A histidine on one helix of the target, an RNA-binding protein from Mycobacteriaceae, lies where the heavy-chain and light-chain loops of a designed antibody Fv meet. Residues are numbered sequentially along each chain, not by an antibody convention.

Target sequence: MTDLSRRTHPASRRVIDLATGILMGLRGCSEQEAFNDLVATMHETGSGPDTLAQALIDLVTGSPATSPHHAEAIRQWGRLLPDRATYQSH

Starting design: VH: EVQLVESGGGLVQPGGSLRLSCAASGFTFSKSNIHWVRQAPGKGLEWVAGIALSTGNTYYADSVKGRFTISADTSKNTAYLQMNSLRAEDTAVYYCARLDLSGNIKMDYWGQGTLVTVSS VL: DIQMTQSPSSLSASVGDRVTITCRASQFVHPWALAWYQQKPGKAPKLLIYGASNLQSGVPSRFSGSGSGTDFTLTISSLQPEDFATYYCQQGFSVNLTFGQGTKVEIK

In silico complex, binder last:
Amino acid sequence: MTDLSRRTHPASRRVIDLATGILMGLRGCSEQEAFNDLVATMHETGSGPDTLAQALIDLVTGSPATSPHHAEAIRQWGRLLPDRATYQSH
Amino acid sequence: EVQLVESGGGLVQPGGSLRLSCAASGFTFSKSNIHWVRQAPGKGLEWVAGIALSTGNTYYADSVKGRFTISADTSKNTAYLQMNSLRAEDTAVYYCARLDLSGNIKMDYWGQGTLVTVSS
Amino acid sequence: DIQMTQSPSSLSASVGDRVTITCRASQFVHPWALAWYQQKPGKAPKLLIYGASNLQSGVPSRFSGSGSGTDFTLTISSLQPEDFATYYCQQGFSVNLTFGQGTKVEIK
């Protein structure tokens, strides 16, 4: 049985599509603009596109910061995140 | 008008060094991505190195890593490729190109190239 | 690294022929990071197609591109004498950019 960490092609597409959708929501931008944000960040930081996409997903879902790319995601997109107290205070 | 002009090519002996320059104009250089692509006589295009000027990060093909260094001087709008420990297989026309990241990912502007010949 | 393999390596065709060039990636490449270039002898490469299917400004409409995933195609619907050139695909989906080995188009 193959785990998801060994399915590079389907996981990479899915992870990138999810991250693109998240960025569309956070920035209020088109799908292409969100994709460019992700891949331009990769070309500027040296992080792979699927690993950077996963770091963004982990950031917005509150997953533990165990990846070396988590800090890059915070630097690039951290200011876009809503105040978590606002979402939980209602 | 976007322009990229390479210079510094020439004849050099194996083991020698050479520095190429890529003078840029017509765009915001300090936020650009400049890459070197080479083409050996009668062969295809081979990516060599790139620099992301917004971060200063540099990237190299395995074939040149440890021997070549890409750098830039933003005050002169110029990127450089320092080539050390040159080999015969480094003989090529060297192009600089801009990698455009603002739309689809593409090399939208290229210089005319400069010839490097490594021969004893 | 993502390997890009073009087919054929060379071809001969007559003016007016439909020419098809394929490019296969060793792993997934998002089409928005796939470009095609034309290079004439003694000249620098020129961008033809970006985002797998978008025609660069000034490029004749006889050129078109398609594909996704690992399989991409450049088509010249009616070959003209000025289309003698070598054509390259290129991926920008990874930090280490890679080109296909090229396809040389010659007049029969």

In the starting design this histidine, target His43, lies against heavy-chain Tyr59, Leu99 and Leu101. On one side, CDR-H2 covers target Glu44 near the end of the helix. On the other, light-chain His30, Trp32 and Phe93 gather around target Phe35.

All structures here, and all verdicts on whether a substitution strengthens, weakens or maintains binding, come from computation rather than measurement. Each trial makes one substitution in the current lead, the best design up to that point, and is judged against it.

## Trial 1: Heavy-chain position 102

Threonine in place of heavy-chain Ser102, in CDR-H3, is predicted to leave the stability of the complex about the same. Both residues hydrogen bond to target Asn36 through their backbone, which probably explains why an added methyl group matters little. Serine stays.

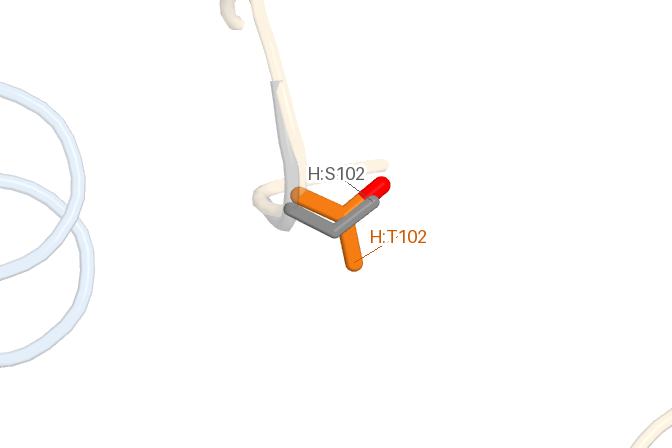
Threonine (orange) in place of heavy-chain Ser102 (gray), with no target residue (blue in the close-ups) near enough to be drawn. The close-ups each come from a single predicted structure, whose polar contacts are dashed; a bond that most other predictions lack is treated as absent in the text.

## Trial 2: Heavy-chain position 33

Glutamate in place of heavy-chain Asn33, in CDR-H1, is predicted to destabilize the complex. The asparagine only grazes target His43 and Glu44, and the glutamate cannot be placed reliably. Repulsion from the negatively charged Glu44 is a plausible cause, though no modelled contact confirms it. The substitution is dropped.

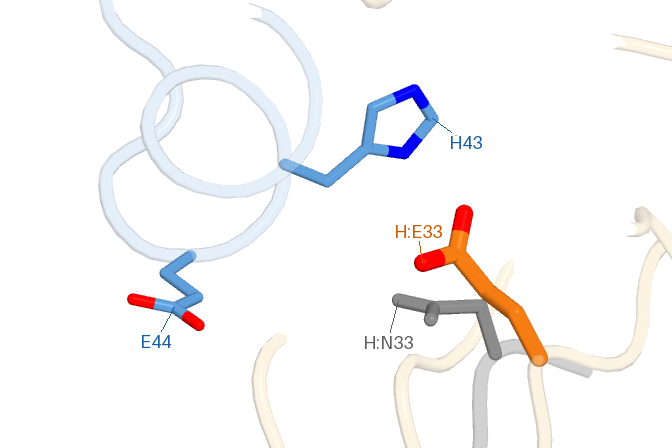
Glutamate in place of heavy-chain Asn33, with target His43 and Glu44.

## Trial 3: Light-chain position 94

Tyrosine in place of light-chain Ser94, in CDR-L3, is predicted to stabilize the complex. Serine makes only marginal contact with target Met42 and His43, whereas tyrosine rests against Ala11 and Pro49. These small, nonpolar target residues are far apart in sequence, and the gain likely comes from a ring large enough to cover both. This design becomes the current lead.

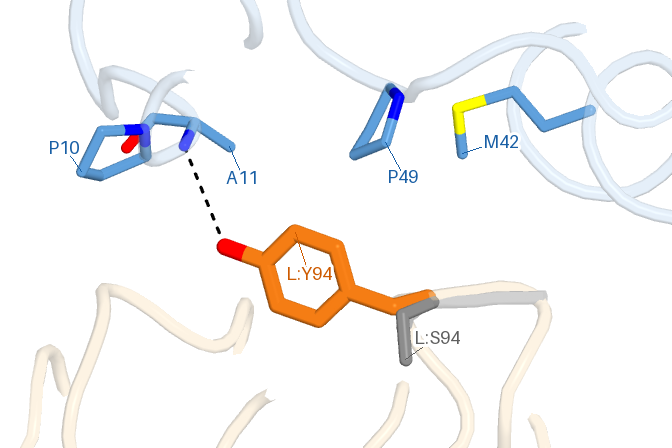
Tyrosine in place of light-chain Ser94, with target Pro10, Ala11, Met42 and Pro49.

## Trial 4: Light-chain position 92

With serine in place of light-chain Gly92, also in CDR-L3, predicted stability is essentially unchanged. The backbone hydrogen bond to target His43 persists, and the new side chain adds no contact of its own. The current lead keeps glycine.

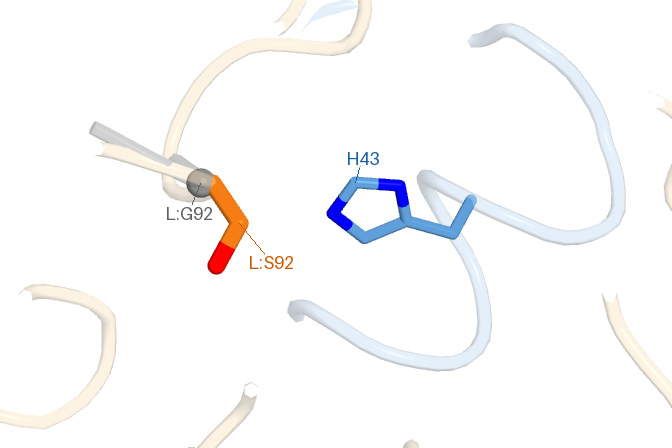
Serine in place of light-chain Gly92, with target His43.

## Trial 5: Heavy-chain position 59

Glutamine in place of heavy-chain Tyr59, in CDR-H2, is predicted to stabilize the complex. Tyrosine hydrogen bonds to the backbone of target His43 and Gly46 and lies against Gly46, which glutamine merely brushes. Nearby, heavy-chain Asn57 gains contact with target Thr45 and loses its hydrogen bond to the backbone of Glu44.

These changes, mostly losses, do not explain the improvement. A slimmer, more flexible side chain may let the loop settle differently around the end of the helix. Glutamine is carried forward alongside light-chain Tyr94.

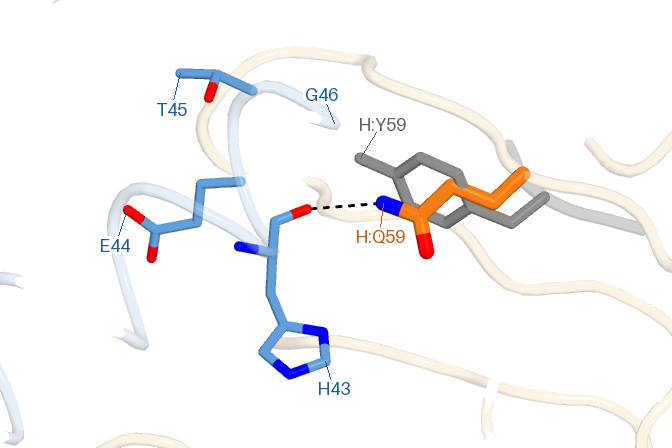
Glutamine in place of heavy-chain Tyr59, with target His43, Glu44, Thr45 and Gly46.

## Trial 6: Light-chain position 97

Isoleucine in place of light-chain Leu97, in CDR-L3, is predicted neither to stabilize nor to destabilize the complex. Moving the branch of the side chain toward the backbone turns a glancing contact with target His43 into closer packing, but to no evident benefit. Leucine is retained.

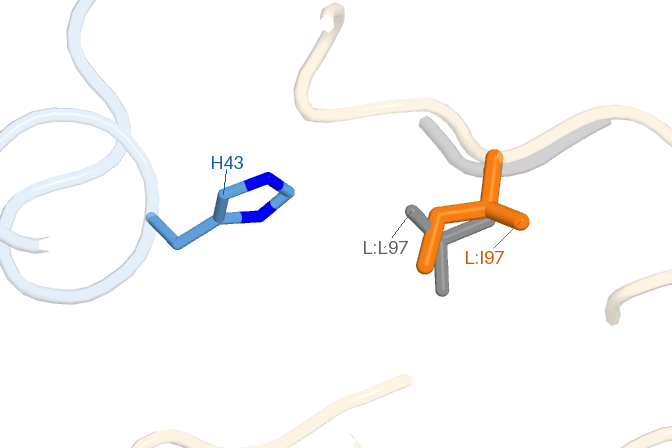
Isoleucine in place of light-chain Leu97, with target His43.

## Trial 7: Heavy-chain position 57

Tyrosine in place of heavy-chain Asn57, in CDR-H2, makes little difference to predicted stability. Asparagine already sits against target Glu44 and Thr45, and the ring extends this contact to Gly46. A loop glycine offers no side chain to bury, which may be why the extra reach brings so little. The current lead stands.

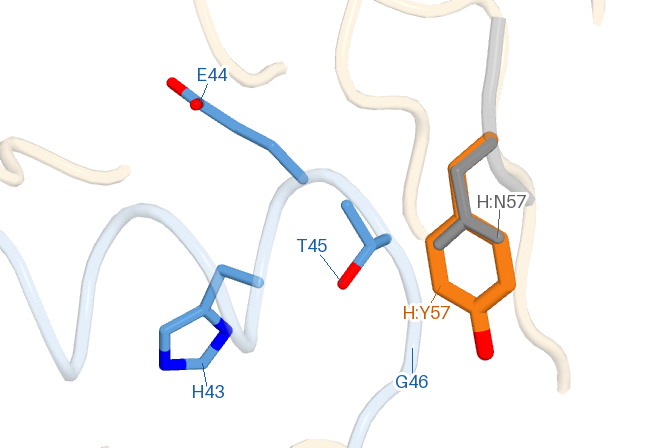
Tyrosine in place of heavy-chain Asn57, with target His43, Glu44, Thr45 and Gly46.

## Trial 8: Heavy-chain position 33

With proline in place of heavy-chain Asn33, the complex is predicted to be about as stable as before. Asparagine's faint contact with target Glu44 gives way to no consistent contact, while light-chain Val95 picks up target Met42. Since the asparagine seems dispensable, the earlier penalty for glutamate more likely reflects the added charge than the lost amide. Proline is not adopted.

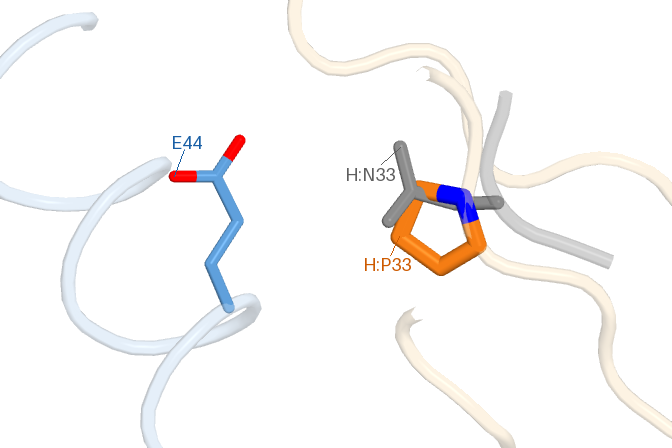
Proline in place of heavy-chain Asn33, with target Glu44.

## Trial 9: Heavy-chain position 57

Histidine in place of heavy-chain Asn57 is predicted to be neutral for the complex. Like tyrosine, it keeps the contacts with target Glu44 and Thr45 and adds Gly46. That two different rings match a small amide suggests there is little to gain from covering more of this turn. Asparagine remains.

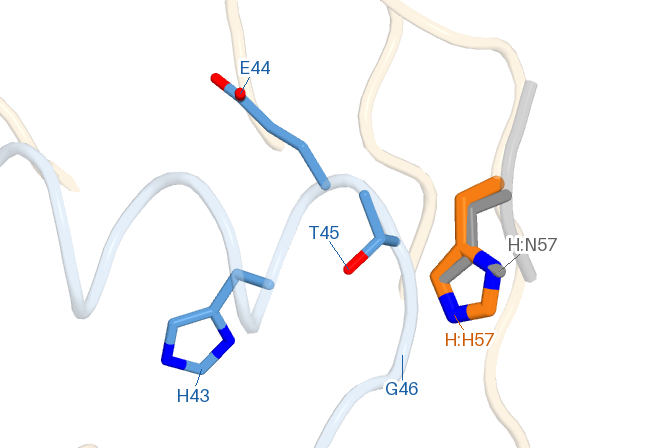
Histidine in place of heavy-chain Asn57, with target His43, Glu44, Thr45 and Gly46.

## Trial 10: Heavy-chain position 101

Tyrosine in place of heavy-chain Leu101, in CDR-H3, is predicted to destabilize the complex severely. Leucine fits against target Ala40 and His43, and its backbone hydrogen bonds to Asn36. Tyrosine keeps Ala40 and gains both packing and a hydrogen bond with target Glu44, but loses His43 and Asn36.

The long, rigid ring probably cannot occupy leucine's place on the helix without shifting the loop, and a new hydrogen bond, formed in competition with water, seems poor compensation. Leucine is kept.

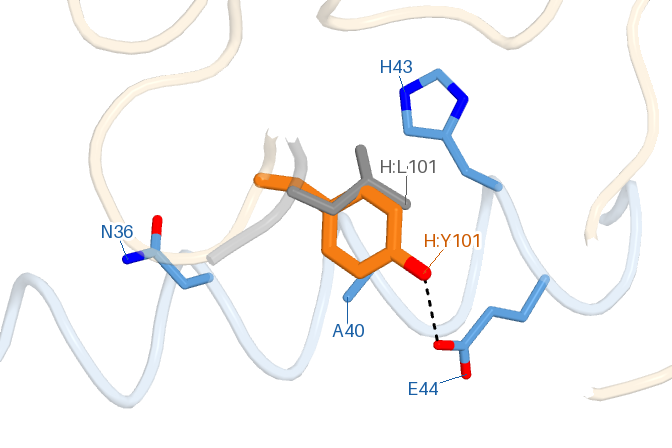
Tyrosine in place of heavy-chain Leu101, with target Asn36, Ala40, His43 and Glu44.

## Trial 11: Light-chain position 28

Glutamine in place of light-chain Phe28, in CDR-L1, is expected to destabilize the complex. Phenylalanine lies against target Arg13, which glutamine scarcely reaches. An aromatic face suits both the aliphatic stem and the flat, charged tip of arginine, so losing that pairing is the likely cost. The ring stays in the current lead.

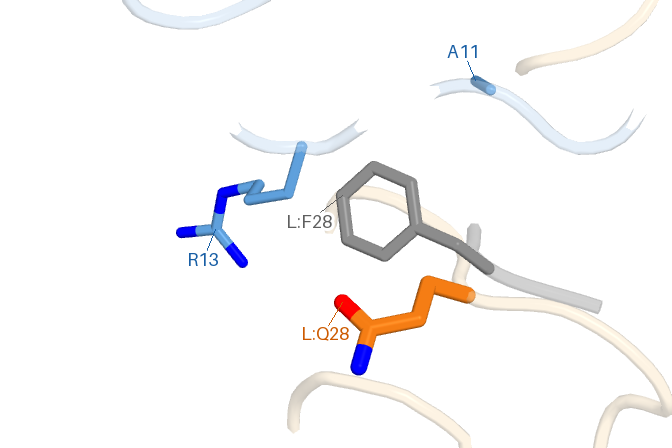
Glutamine in place of light-chain Phe28, with target Ala11 and Arg13.

## Trial 12: Light-chain position 92

Serine in place of light-chain Gly92, tried now in the presence of heavy-chain Gln59, is predicted to stabilize the complex. Glycine's backbone hydrogen bond to target His43 disappears, and serine only skims Val39, Met42 and His43. Elsewhere, heavy-chain Asn57 gains a hydrogen bond to the backbone of target His43, light-chain Val95 gains contact with target Met42, and light-chain Phe93 loses contact with target Val39.

Serine's own contacts do not account for the gain, which may come from a small resettling of the interface. Heavy-chain Gln59 is the only difference from trial 4, so the effect appears to depend on it. Serine joins the current lead.

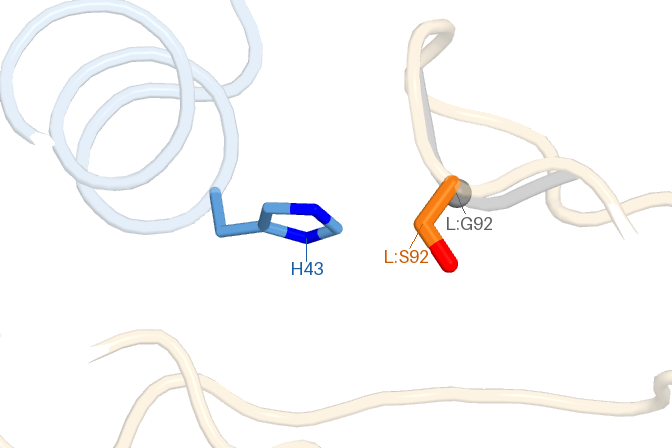
Serine in place of light-chain Gly92, with target His43.

## Trial 13: Light-chain position 97

Isoleucine in place of light-chain Leu97, tried now in the presence of light-chain Ser92, is predicted to destabilize the complex. As before, isoleucine presses on target His43 where leucine hardly meets it. Hydrogen bonds also appear between heavy-chain Asn104 and target Gln32, and between the light-chain Ser92 backbone and target His43. These gains leave the penalty unexplained, although serine may leave less room for isoleucine around the histidine. Leucine is retained.

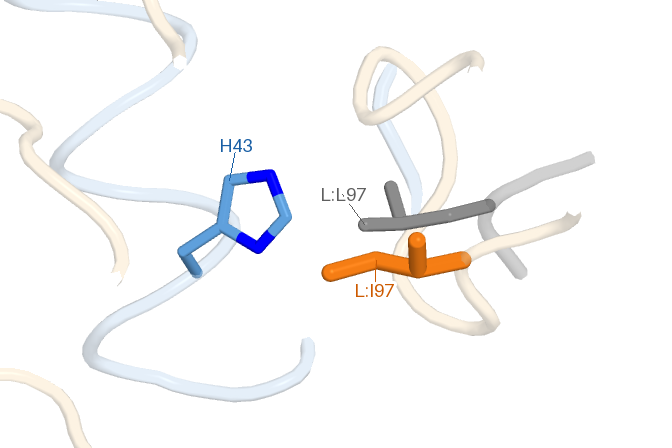
Isoleucine in place of light-chain Leu97, with target His43.

## Trial 14: Light-chain position 92

Leucine in place of light-chain Ser92 leaves predicted stability much as it is. Both side chains make only fleeting contact with target Val39, Met42 and His43. The advantage over glycine is thus unlikely to rest on serine's hydroxyl, and may come from having a side chain that restrains the backbone. Serine stays.

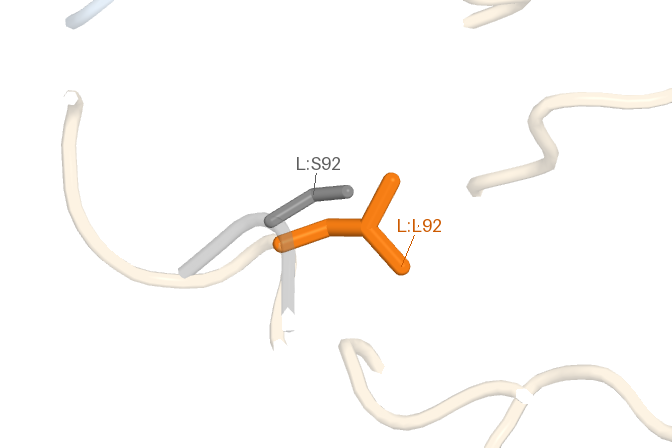
Leucine in place of light-chain Ser92, with no target residue near enough to be drawn.

## Trial 15: Light-chain position 95

For leucine in place of light-chain Val95, in CDR-L3, no appreciable change in stability is predicted. Leucine keeps valine's contacts with target Arg7 and Met42 and adds His43, Gly46 and Ser47. Heavy-chain Asn104 gains a hydrogen bond to target Gln32, while heavy-chain Asn57 loses contact with target Thr45. Valine apparently already supplies the useful packing, and it is kept.

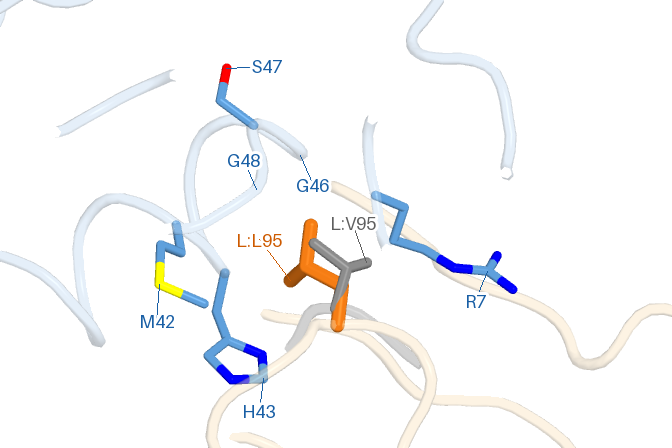
Leucine in place of light-chain Val95, with target Arg7, Met42, His43, Gly46, Ser47 and Gly48.

## Trial 16: Light-chain position 94

Valine in place of light-chain Tyr94 is predicted to destabilize the complex greatly. In the current lead, tyrosine covers target Pro10, Ala11 and Pro49 and hydrogen bonds to the Ala11 backbone, whereas valine reaches only Pro49. New hydrogen bonds from heavy-chain Asn104 to target Gln32 and from the light-chain Ser92 backbone to target His43 do not offset the loss.

Polar serine and nonpolar valine both fall short, which suggests that this position needs tyrosine's reach, and perhaps its hydrogen bond. Tyrosine remains.

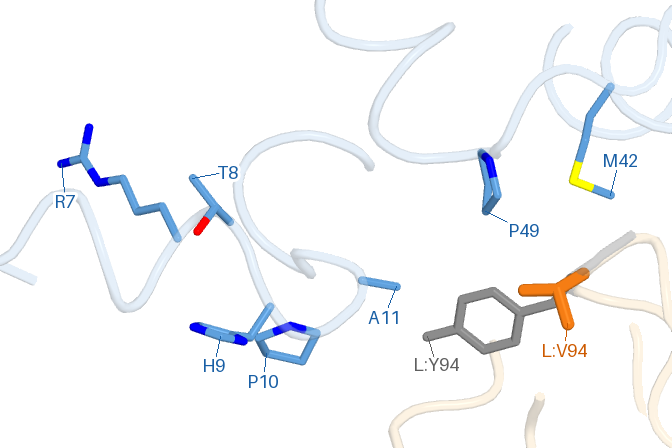
Valine in place of light-chain Tyr94, with target Arg7 through Ala11, Met42 and Pro49.

## Trial 17: Light-chain position 30

Tyrosine in place of light-chain His30, in CDR-L1, is predicted to destabilize the complex. Histidine rests on target Phe35 alone, while tyrosine also meets Arg13 and Ile16 and hydrogen bonds to Asp17. Heavy-chain Leu101 gains contact with target Glu44, and heavy-chain Asn104 gains hydrogen bonds to target Gln32 and Asn36, but heavy-chain Asn57 loses its bond to the backbone of target His43.

The contacts offer no clear explanation, though changes so far away hint that the larger ring shifts the whole Fv. Histidine is kept.

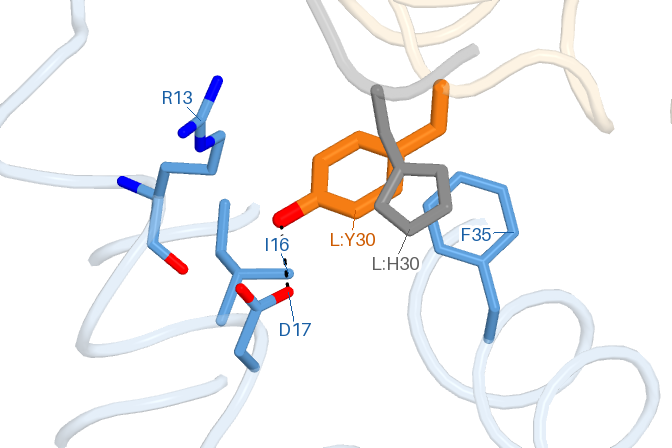
Tyrosine in place of light-chain His30, with target Arg13, Ile16, Asp17 and Phe35.

## The final design and the target's preferences

The best design overall is the one from trial 12: VH: EVQLVESGGGLVQPGGSLRLSCAASGFTFSKSNIHWVRQAPGKGLEWVAGIALSTGNTQYADSVKGRFTISADTSKNTAYLQMNSLRAEDTAVYYCARLDLSGNIKMDYWGQGTLVTVSS VL: DIQMTQSPSSLSASVGDRVTITCRASQFVHPWALAWYQQKPGKAPKLLIYGASNLQSGVPSRFSGSGSGTDFTLTISSLQPEDFATYYCQQSFYVNLTFGQGTKVEIK

It carries tyrosine in place of light-chain Ser94, glutamine in place of heavy-chain Tyr59 and serine in place of light-chain Gly92. Together they are predicted to stabilize the complex greatly relative to the start, although the interface is modelled with only moderate confidence. The target's N-terminal loop is now part of the site, with its Arg7 forming a hydrogen bond to heavy-chain Gln59 and a salt bridge to heavy-chain Asp62, despite the like charge of heavy-chain Lys65 nearby.

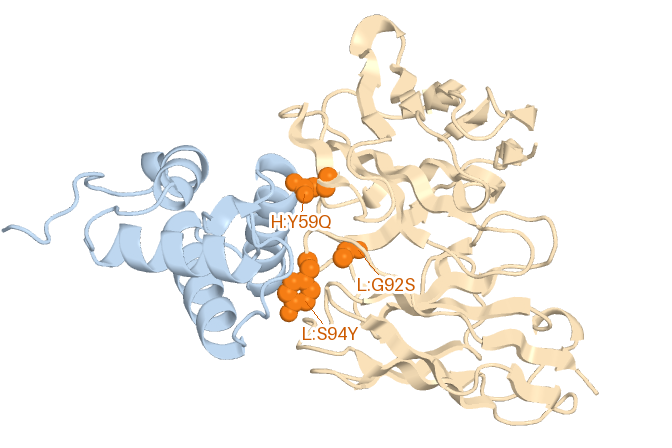
The whole final complex, with the target in pale blue, the binder in pale orange and the side chains that differ from the start as orange spheres.

The predictions most strongly favor leucine at heavy-chain 101, against target Ala40 and His43, and tyrosine at light-chain 94, spanning target Pro10, Ala11 and Pro49. They also favor an aromatic ring at light-chain 28 for target Arg13, and the compact histidine at light-chain 30 for target Phe35. Light-chain Trp32 and Phe93 and heavy-chain Ile105 add nonpolar contact around that phenylalanine, but are untested. Glutamine is preferred to tyrosine at heavy-chain 59, and with it, serine or leucine suits light-chain 92 better than glycine.

Heavy-chain 57 and 102 and light-chain 95 accept the larger side chains tried without predicted benefit. The predictions disfavor glutamate at heavy-chain 33 near target Glu44, tyrosine at heavy-chain 101 or light-chain 30, loss of the rings at light-chain 28 and 94, and isoleucine at light-chain 97 once light-chain Ser92 is present. On this target, they reward side chains sized to their patch of surface more reliably than those that simply touch more of it.